The target is a bacterial DUF739 domain-containing protein.

Target sequence: MIDVAKLKGKIAEKGTSQVKLAKILNITPKTFYDKMKKGVFTNIEIEMLVKELDIKNPMEIFFAD

Starting binder sequence: SPSAAEIARQKRQAKRFKRQLKPALEHAKAAKAAGKPSDLLKFLKAVVSGKSTPENQELYKLAKKYNDDGDEMSISEVEAFVAAN

Computed backbone of the complex, before any changes:
């Protein structure tokens, strides 16, 4: 499903943080952290993350097999 | 010429890629229905137009080659959505 390791790598590559991304998604850092642990984001959240992190291949991160 | 084992491997890769494309298509459809921009649609356009990663372009070729019956989603569905949007 979601490749959390690749997502964390992308966050680090872009020089941002889970706290900053949580603010962008309008959720608490704890909620963002829980979503990372469960590997579950909404359609809107995926679109916002793909845009904010400039993810060129979302399938390898958000739709991983 | 490719062996039966190699054809089976390619069919599995094609099926896996289509299975990954299906939720990406559904997310892009949801964004369009909401009247919102979609970076997932931009990604799908890149795949269809040959502008995605080399790995994705090879997988797309396999998915088109093995775009046969028995699959829940065809590559034609992705192509039609991209063409309309």
């Amino acid at each position: 499903m979601i490749d959390v390791a690749k997502l964390k790598g992308k966050i680090a590559e872009k020089g941002t943080s889970q706290v900053k991304l949580a603010k962008i998604l309008n959720i608490t850092p704890k909620t963002f952290y829980d979503k990372m642990k469960k590997g579950v984001f909404t359609n809107i959240e995926i679109e916002m993350l793909v845009k904010e992190l400039d993810i060129k291949n979302p399938m390898e991160i958000f739709f991983a097999d | 010429s490719p062996s039966a084992a190699e054809i089976a491997r390619q069919k599995r890769q094609a099926k896996r890629f289509k299975r990954q494309l299906k939720p990406a298509l559904e997310h892009a459809k949801a964004a369009k229905a909401a009247g919102k921009p979609s970076d997932l649609l931009k990604f799908l356009k890149a795949v269809v137009s040959g502008k995605s990663t080399p790995e994705n372009q090879e997988l797309y070729k396999l998915a088109k080659k093995y775009n046969d019956d028995g699959d829940e989603m065809s590559i034609s569905e992705v192509e039609a959505f991209v063409a309309a949007n």

Every structure and binding outcome here comes from prediction rather than measurement.

The first variant puts glutamate in place of binder Ser38, which hydrogen-bonds from a loop to target Glu47, and valine in place of Phe43, which rests in helix 2 against target Asn57, Pro58 and Met59. It is predicted to bind worse than the starting design, which remains the current lead. No reliable complex emerges. Repulsion from Glu47 and lost hydrophobic bulk could both contribute.

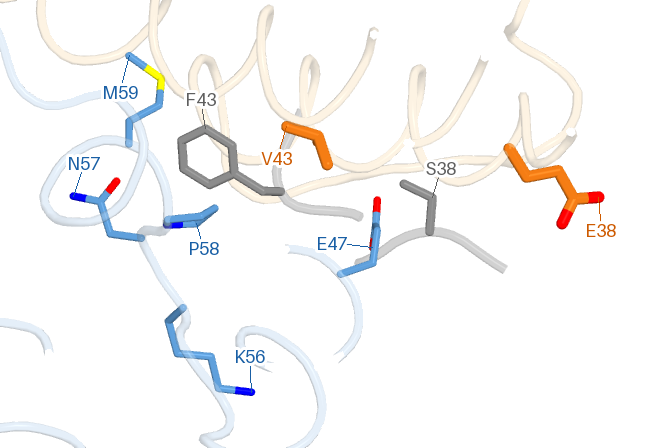
Valine in place of Phe43 and glutamate in place of Ser38, overlaid on the earlier pose near target Glu47 and Met59 (old side chains gray, new orange, target residues blue). Only one of the repeated predictions is pictured each time, with dashes for its possible hydrogen bonds; the discussion ignores those that don't recur across predictions.

Leucine in place of Ala31, a helix 1 residue grazing target Glu47, accompanies valine in place of Asn56, which hydrogen-bonds from helix 3 to target Asn57. The effect is to reduce predicted binding relative to the current lead. The pose is uncertain; valine cannot make that side-chain bond, and leucine may add crowding.

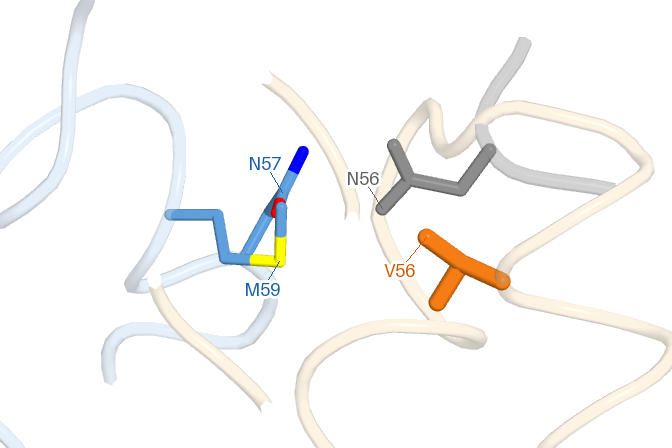
Valine in place of Asn56, overlaid on the earlier pose near target Asn57 and Met59.

Isoleucine in place of Phe17, which meets target Met59 from helix 1, comes with alanine in place of Asp39, a helix 2 residue touching target Val50 and Lys51 near the acidic Glu47. This is a predicted improvement and becomes the current lead. Ala39 keeps a backbone hydrogen bond to Glu47 and the Val50 contact, while Ile17 only brushes Met59. Binder His27 gains a hydrogen bond to Glu47. Relief of charge repulsion is a plausible cause, though neither mutation is tested alone.

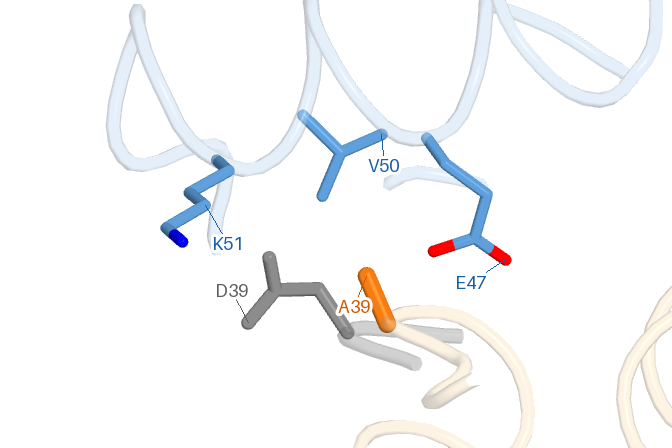
Alanine in place of Asp39, beside target Glu47, Val50 and Lys51.

Tyrosine in place of Leu21, in helix 1, and valine in place of Phe43 alter two side chains covering target Met59. The variant is probably a far worse binder, according to the prediction. Its placement is unresolved, but enlarging one side chain and shrinking the other may spoil the fit around the methionine.

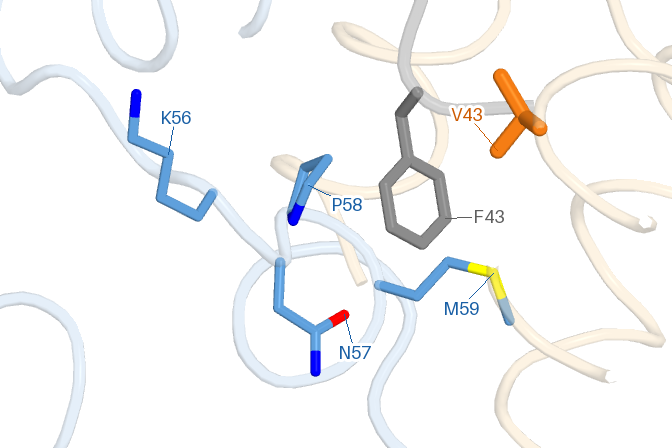
Valine in place of Phe43, overlaid on the earlier pose near target Asn57, Pro58 and Met59.

Lysine in place of Arg19, the helix 1 salt-bridge partner of target Asp65, is paired with tyrosine in place of Phe43, over target Asn57 to Met59. Together they sharply reduce predicted binding. No dependable pose results. Although both look conservative, lysine offers fewer hydrogen-bonding options, and tyrosine may bury an unpaired hydroxyl.

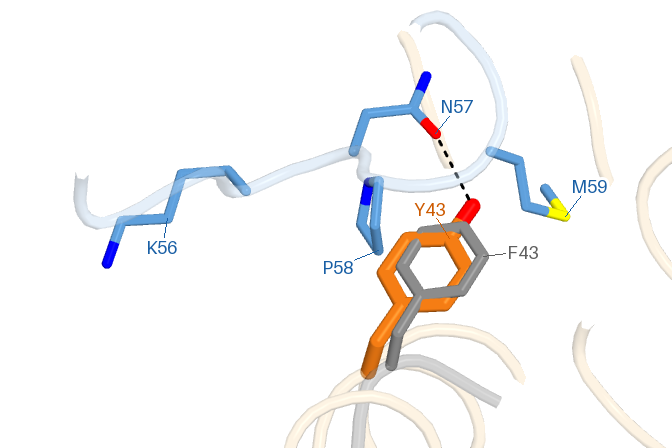
Tyrosine in place of Phe43, beside target Asn57, Pro58 and Met59.

Histidine in place of Leu40 changes a helix 2 residue seated against target Pro58 and Phe63. This is a large predicted regression from the current lead. The new contacts are uncertain, but a polar ring probably suits this nonpolar patch poorly.

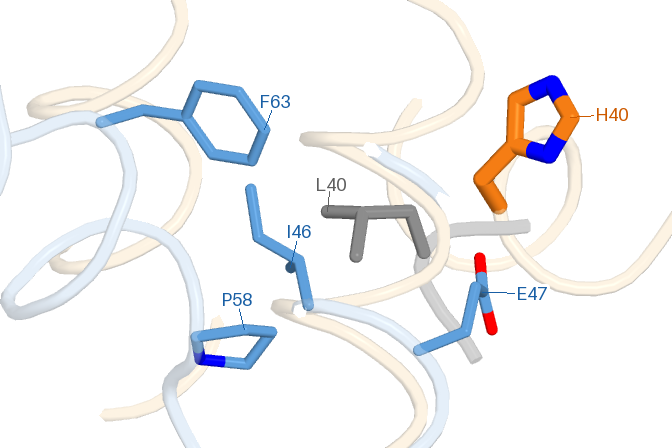
Histidine in place of Leu40, overlaid on the earlier pose near target Pro58 and Phe63.

Methionine in place of Leu40 presents a different hydrophobic side chain to the same target residues. It too is expected to be a much worse binder. With neither replacement giving a trustworthy complex, the site appears to need leucine's branched shape as well as its hydrophobicity.

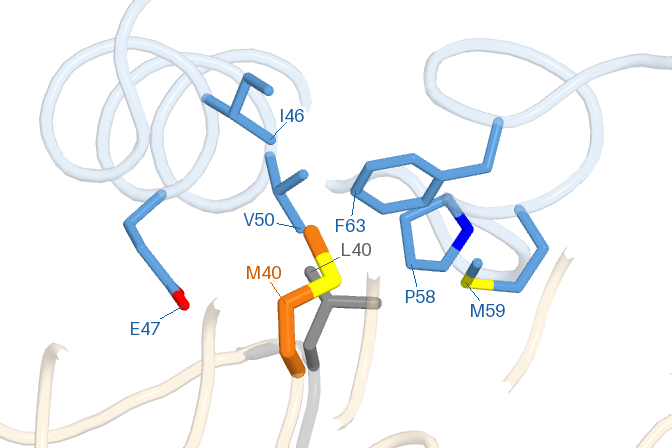
Methionine in place of Leu40, beside target Val50, Pro58 and Phe63.

Glutamate in place of Ala30 and methionine in place of Ala31 lengthen two helix 1 side chains; the former alanine skims target Asn43, and the latter has no steady contact. The pair improves predicted binding and is carried forward. Glu30 hydrogen-bonds to Asn43, Met31 lies against target Ile44 and Glu47, and binder Lys36 now reaches Ile44. The longer side chains probably extend the interface, though their contributions cannot be separated.

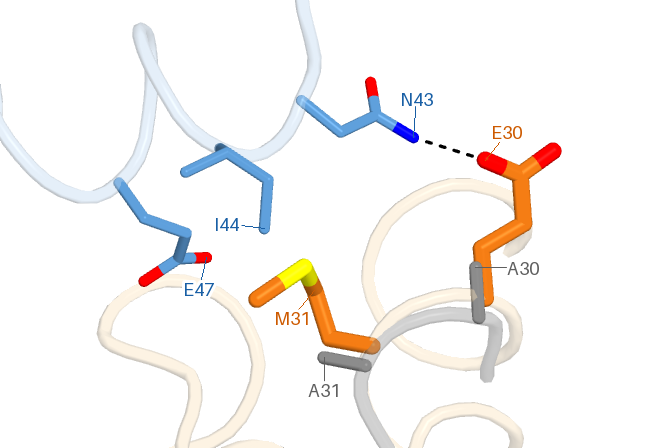
Glutamate in place of Ala30 and methionine in place of Ala31, beside target Asn43, Ile44 and Glu47.

Also in helix 1, tyrosine in place of Arg16, which touches target Asp65, joins valine in place of Pro23, which touches target Phe63. The prediction is essentially no change, so the current lead stays. Tyr16 contacts target Ala64 and Asp65 and hydrogen-bonds to the latter's backbone, while Val23 still meets Phe63. Gains may be offset by losses elsewhere, including the bond from binder His27 to target Glu47.

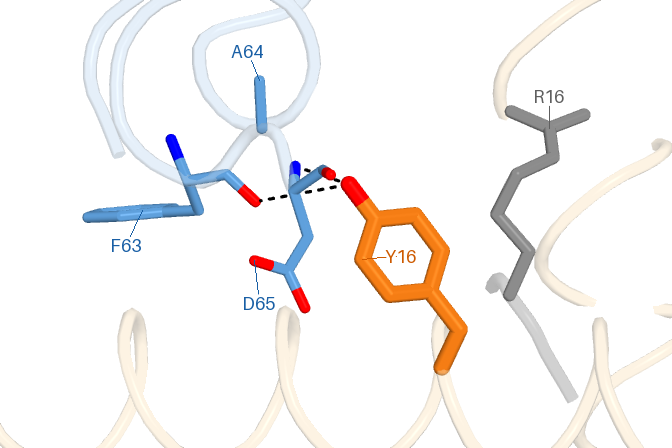
Tyrosine in place of Arg16, beside target Phe63, Ala64 and Asp65.

Serine in place of Glu30, which hydrogen-bonds to target Asn43, is combined with isoleucine in place of Lys36, a loop residue against target Ile44. This is computed to be a far worse binder. The bound arrangement is unclear; serine may fall short of Asn43, and a branched side chain may disturb the loop.

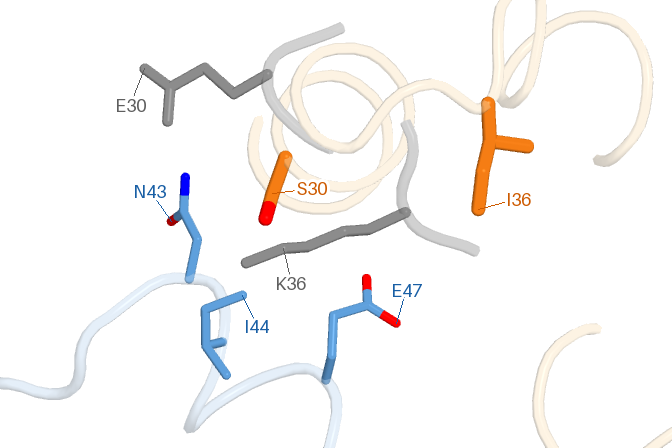
Serine in place of Glu30 and isoleucine in place of Lys36, overlaid on the earlier pose near target Asn43 and Ile44.

Leucine in place of Gln20 and tyrosine in place of His27 both fall in helix 1. Gln20 hydrogen-bonds to the backbone of target Phe63 and touches Met59 and Asp65; His27 hydrogen-bonds to target Asn43 and Glu47 and touches Ile46 and Phe63. The effect on modelled binding is a steep reduction. No clear pose emerges. Leucine cannot reproduce glutamine's bond, and tyrosine may be too large.

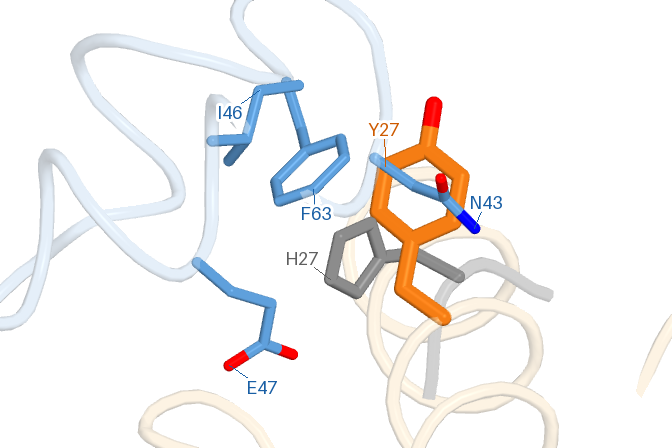
Tyrosine in place of His27, beside target Asn43, Ile46, Glu47 and Phe63.

Valine in place of Ala24, which faces target Met59 and Phe63 from helix 1, accompanies methionine in place of Phe43, over target Asn57 to Met59. The result is a major predicted regression. Contacts cannot be assigned reliably, but valine may crowd a tight spot, and methionine lacks the ring's flat face.

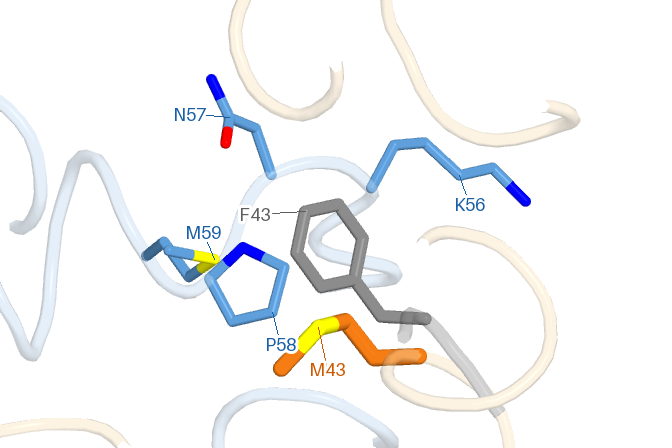
Methionine in place of Phe43, beside target Asn57, Pro58 and Met59.

Valine in place of Pro23 and serine in place of His27 change two neighbors of target Phe63. This is predicted to be a worse binder. Val23 retains that contact; Ser27 touches target Asn43 and hydrogen-bonds to Glu47 but no longer reaches Ile46 or Phe63. Since Val23 also appears in a neutral variant, lost packing at position 27 is the likelier cause.

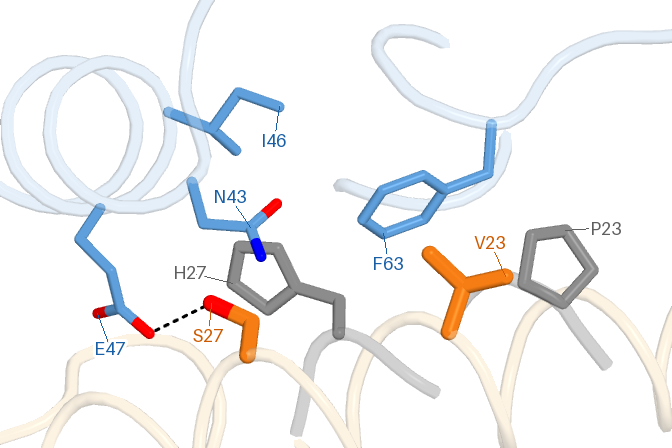
Serine in place of His27 and valine in place of Pro23, beside target Asn43, Ile46, Glu47 and Phe63.

Phenylalanine in place of His27, amid target Asn43, Ile46, Glu47 and Phe63, comes with asparagine in place of Lys36, against target Ile44. These greatly reduce predicted binding. The geometry is uncertain; the larger ring may not fit, and asparagine may not reach Ile44.

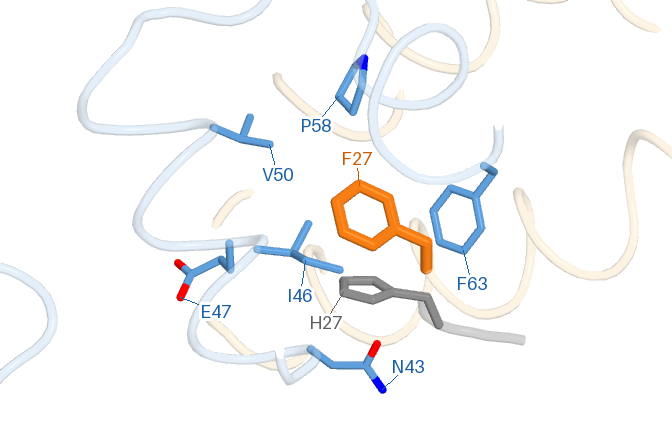
Phenylalanine in place of His27, beside target Asn43, Ile46, Glu47 and Phe63.

Tyrosine in place of Gln20 changes only the residue bonded to the backbone of target Phe63. It is a large computed regression from the current lead. No convincing complex forms, perhaps because a rigid ring cannot match the amide's fit and hydrogen bond.

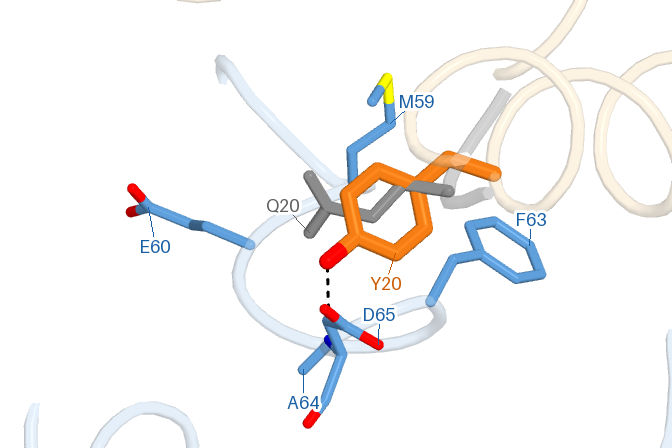
Tyrosine in place of Gln20, beside target Met59, Phe63 and Asp65.

Tyrosine in place of Gln20 recurs with alanine in place of Met31, which contacts target Ile44 and Glu47. This is expected to bind far worse than the current lead. The pose is again unresolved, and because the tyrosine alone is so costly, little can be inferred about Met31.

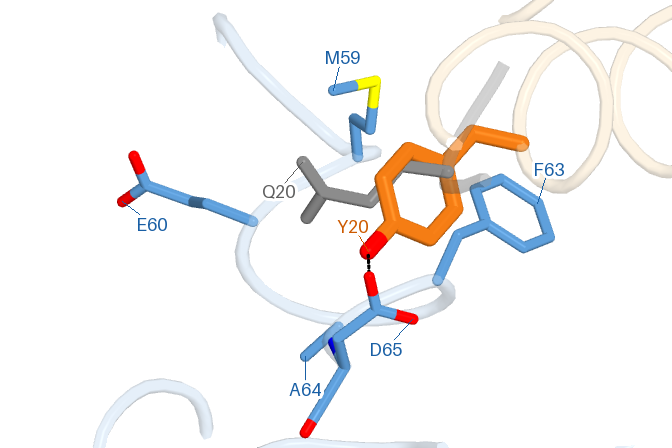
Tyrosine in place of Gln20, near target Met59, Glu60, Phe63 and Asp65.

Leucine in place of Arg19, which pairs with target Asp65, joins arginine in place of Phe43, over target Asn57 to Met59. Their effect is to lower predicted binding severely. No reliable pose results; losing a salt bridge and putting charge on a largely nonpolar surface may both matter.

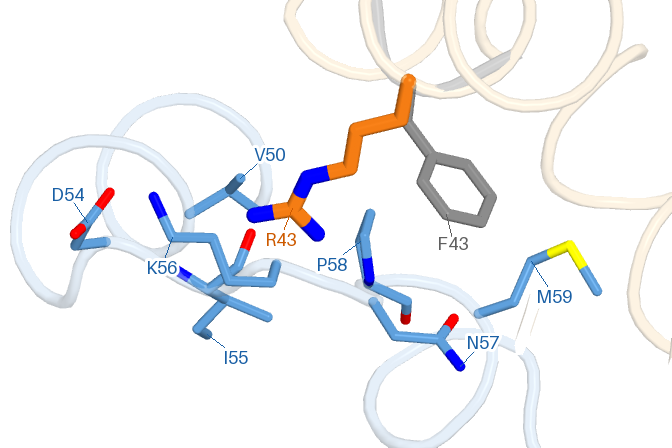
Arginine in place of Phe43, overlaid on the earlier pose near target Lys56, Pro58 and Met59.

Isoleucine in place of His27 exchanges the ring that hydrogen-bonds to target Asn43 and Glu47 and rests on Ile46 and Phe63. This is a large predicted improvement and becomes the current lead. Ile27 gives up both bonds but still contacts Asn43, Ile46 and Phe63. Binder Glu30, Ala39 and Leu40 gain contacts with target Ile44, Lys51 and Glu47, respectively, while binder Met31 and Lys36 leave Ile44. The site seems to prefer medium-sized nonpolar bulk, with serine too small and phenylalanine and tyrosine too large, although those three are tested only alongside other mutations.

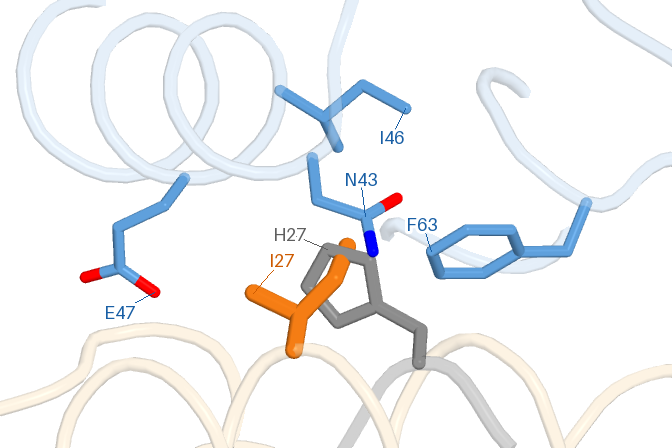
Isoleucine in place of His27, beside target Asn43, Ile46, Glu47 and Phe63.

The best design overall carries Ile17, Ile27, Glu30, Met31 and Ala39. Its interface is modelled with confidence, and it is predicted to bind far better than the start.

Final sequence: SPSAAEIARQKRQAKRIKRQLKPALEIAKEMKAAGKPSALLKFLKAVVSGKSTPENQELYKLAKKYNDDGDEMSISEVEAFVAAN

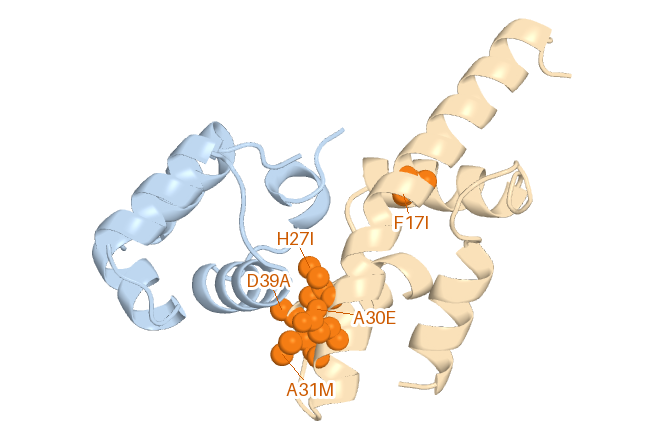
The whole final complex, with the target pale blue, the binder pale orange and side chains that differ from the start as orange spheres.

The predictions favor a closely fitted hydrophobic core over target Ile46, Pro58, Met59 and Phe63. Single mutations give the clearest guidance: isoleucine at binder position 27, leucine at 40, and glutamine at 20 to bond with the target backbone. Phenylalanine at 43 and a small residue at 24 also appear preferred, though that evidence comes from paired mutations.

Around this core, the favored binder offers Arg19 to target Asp65, Asn56 to target Asn57, Glu30 to target Asn43, and the uncharged Met31, Ser38 and Ala39 to target Glu47. Binder positions 16, 17 and 23 seem more tolerant. The predictions argue against acidic residues at 38 and 39, large rings at 20 and 27, polar groups at 40 and 43, and assuming that one hydrophobic side chain can stand in for another.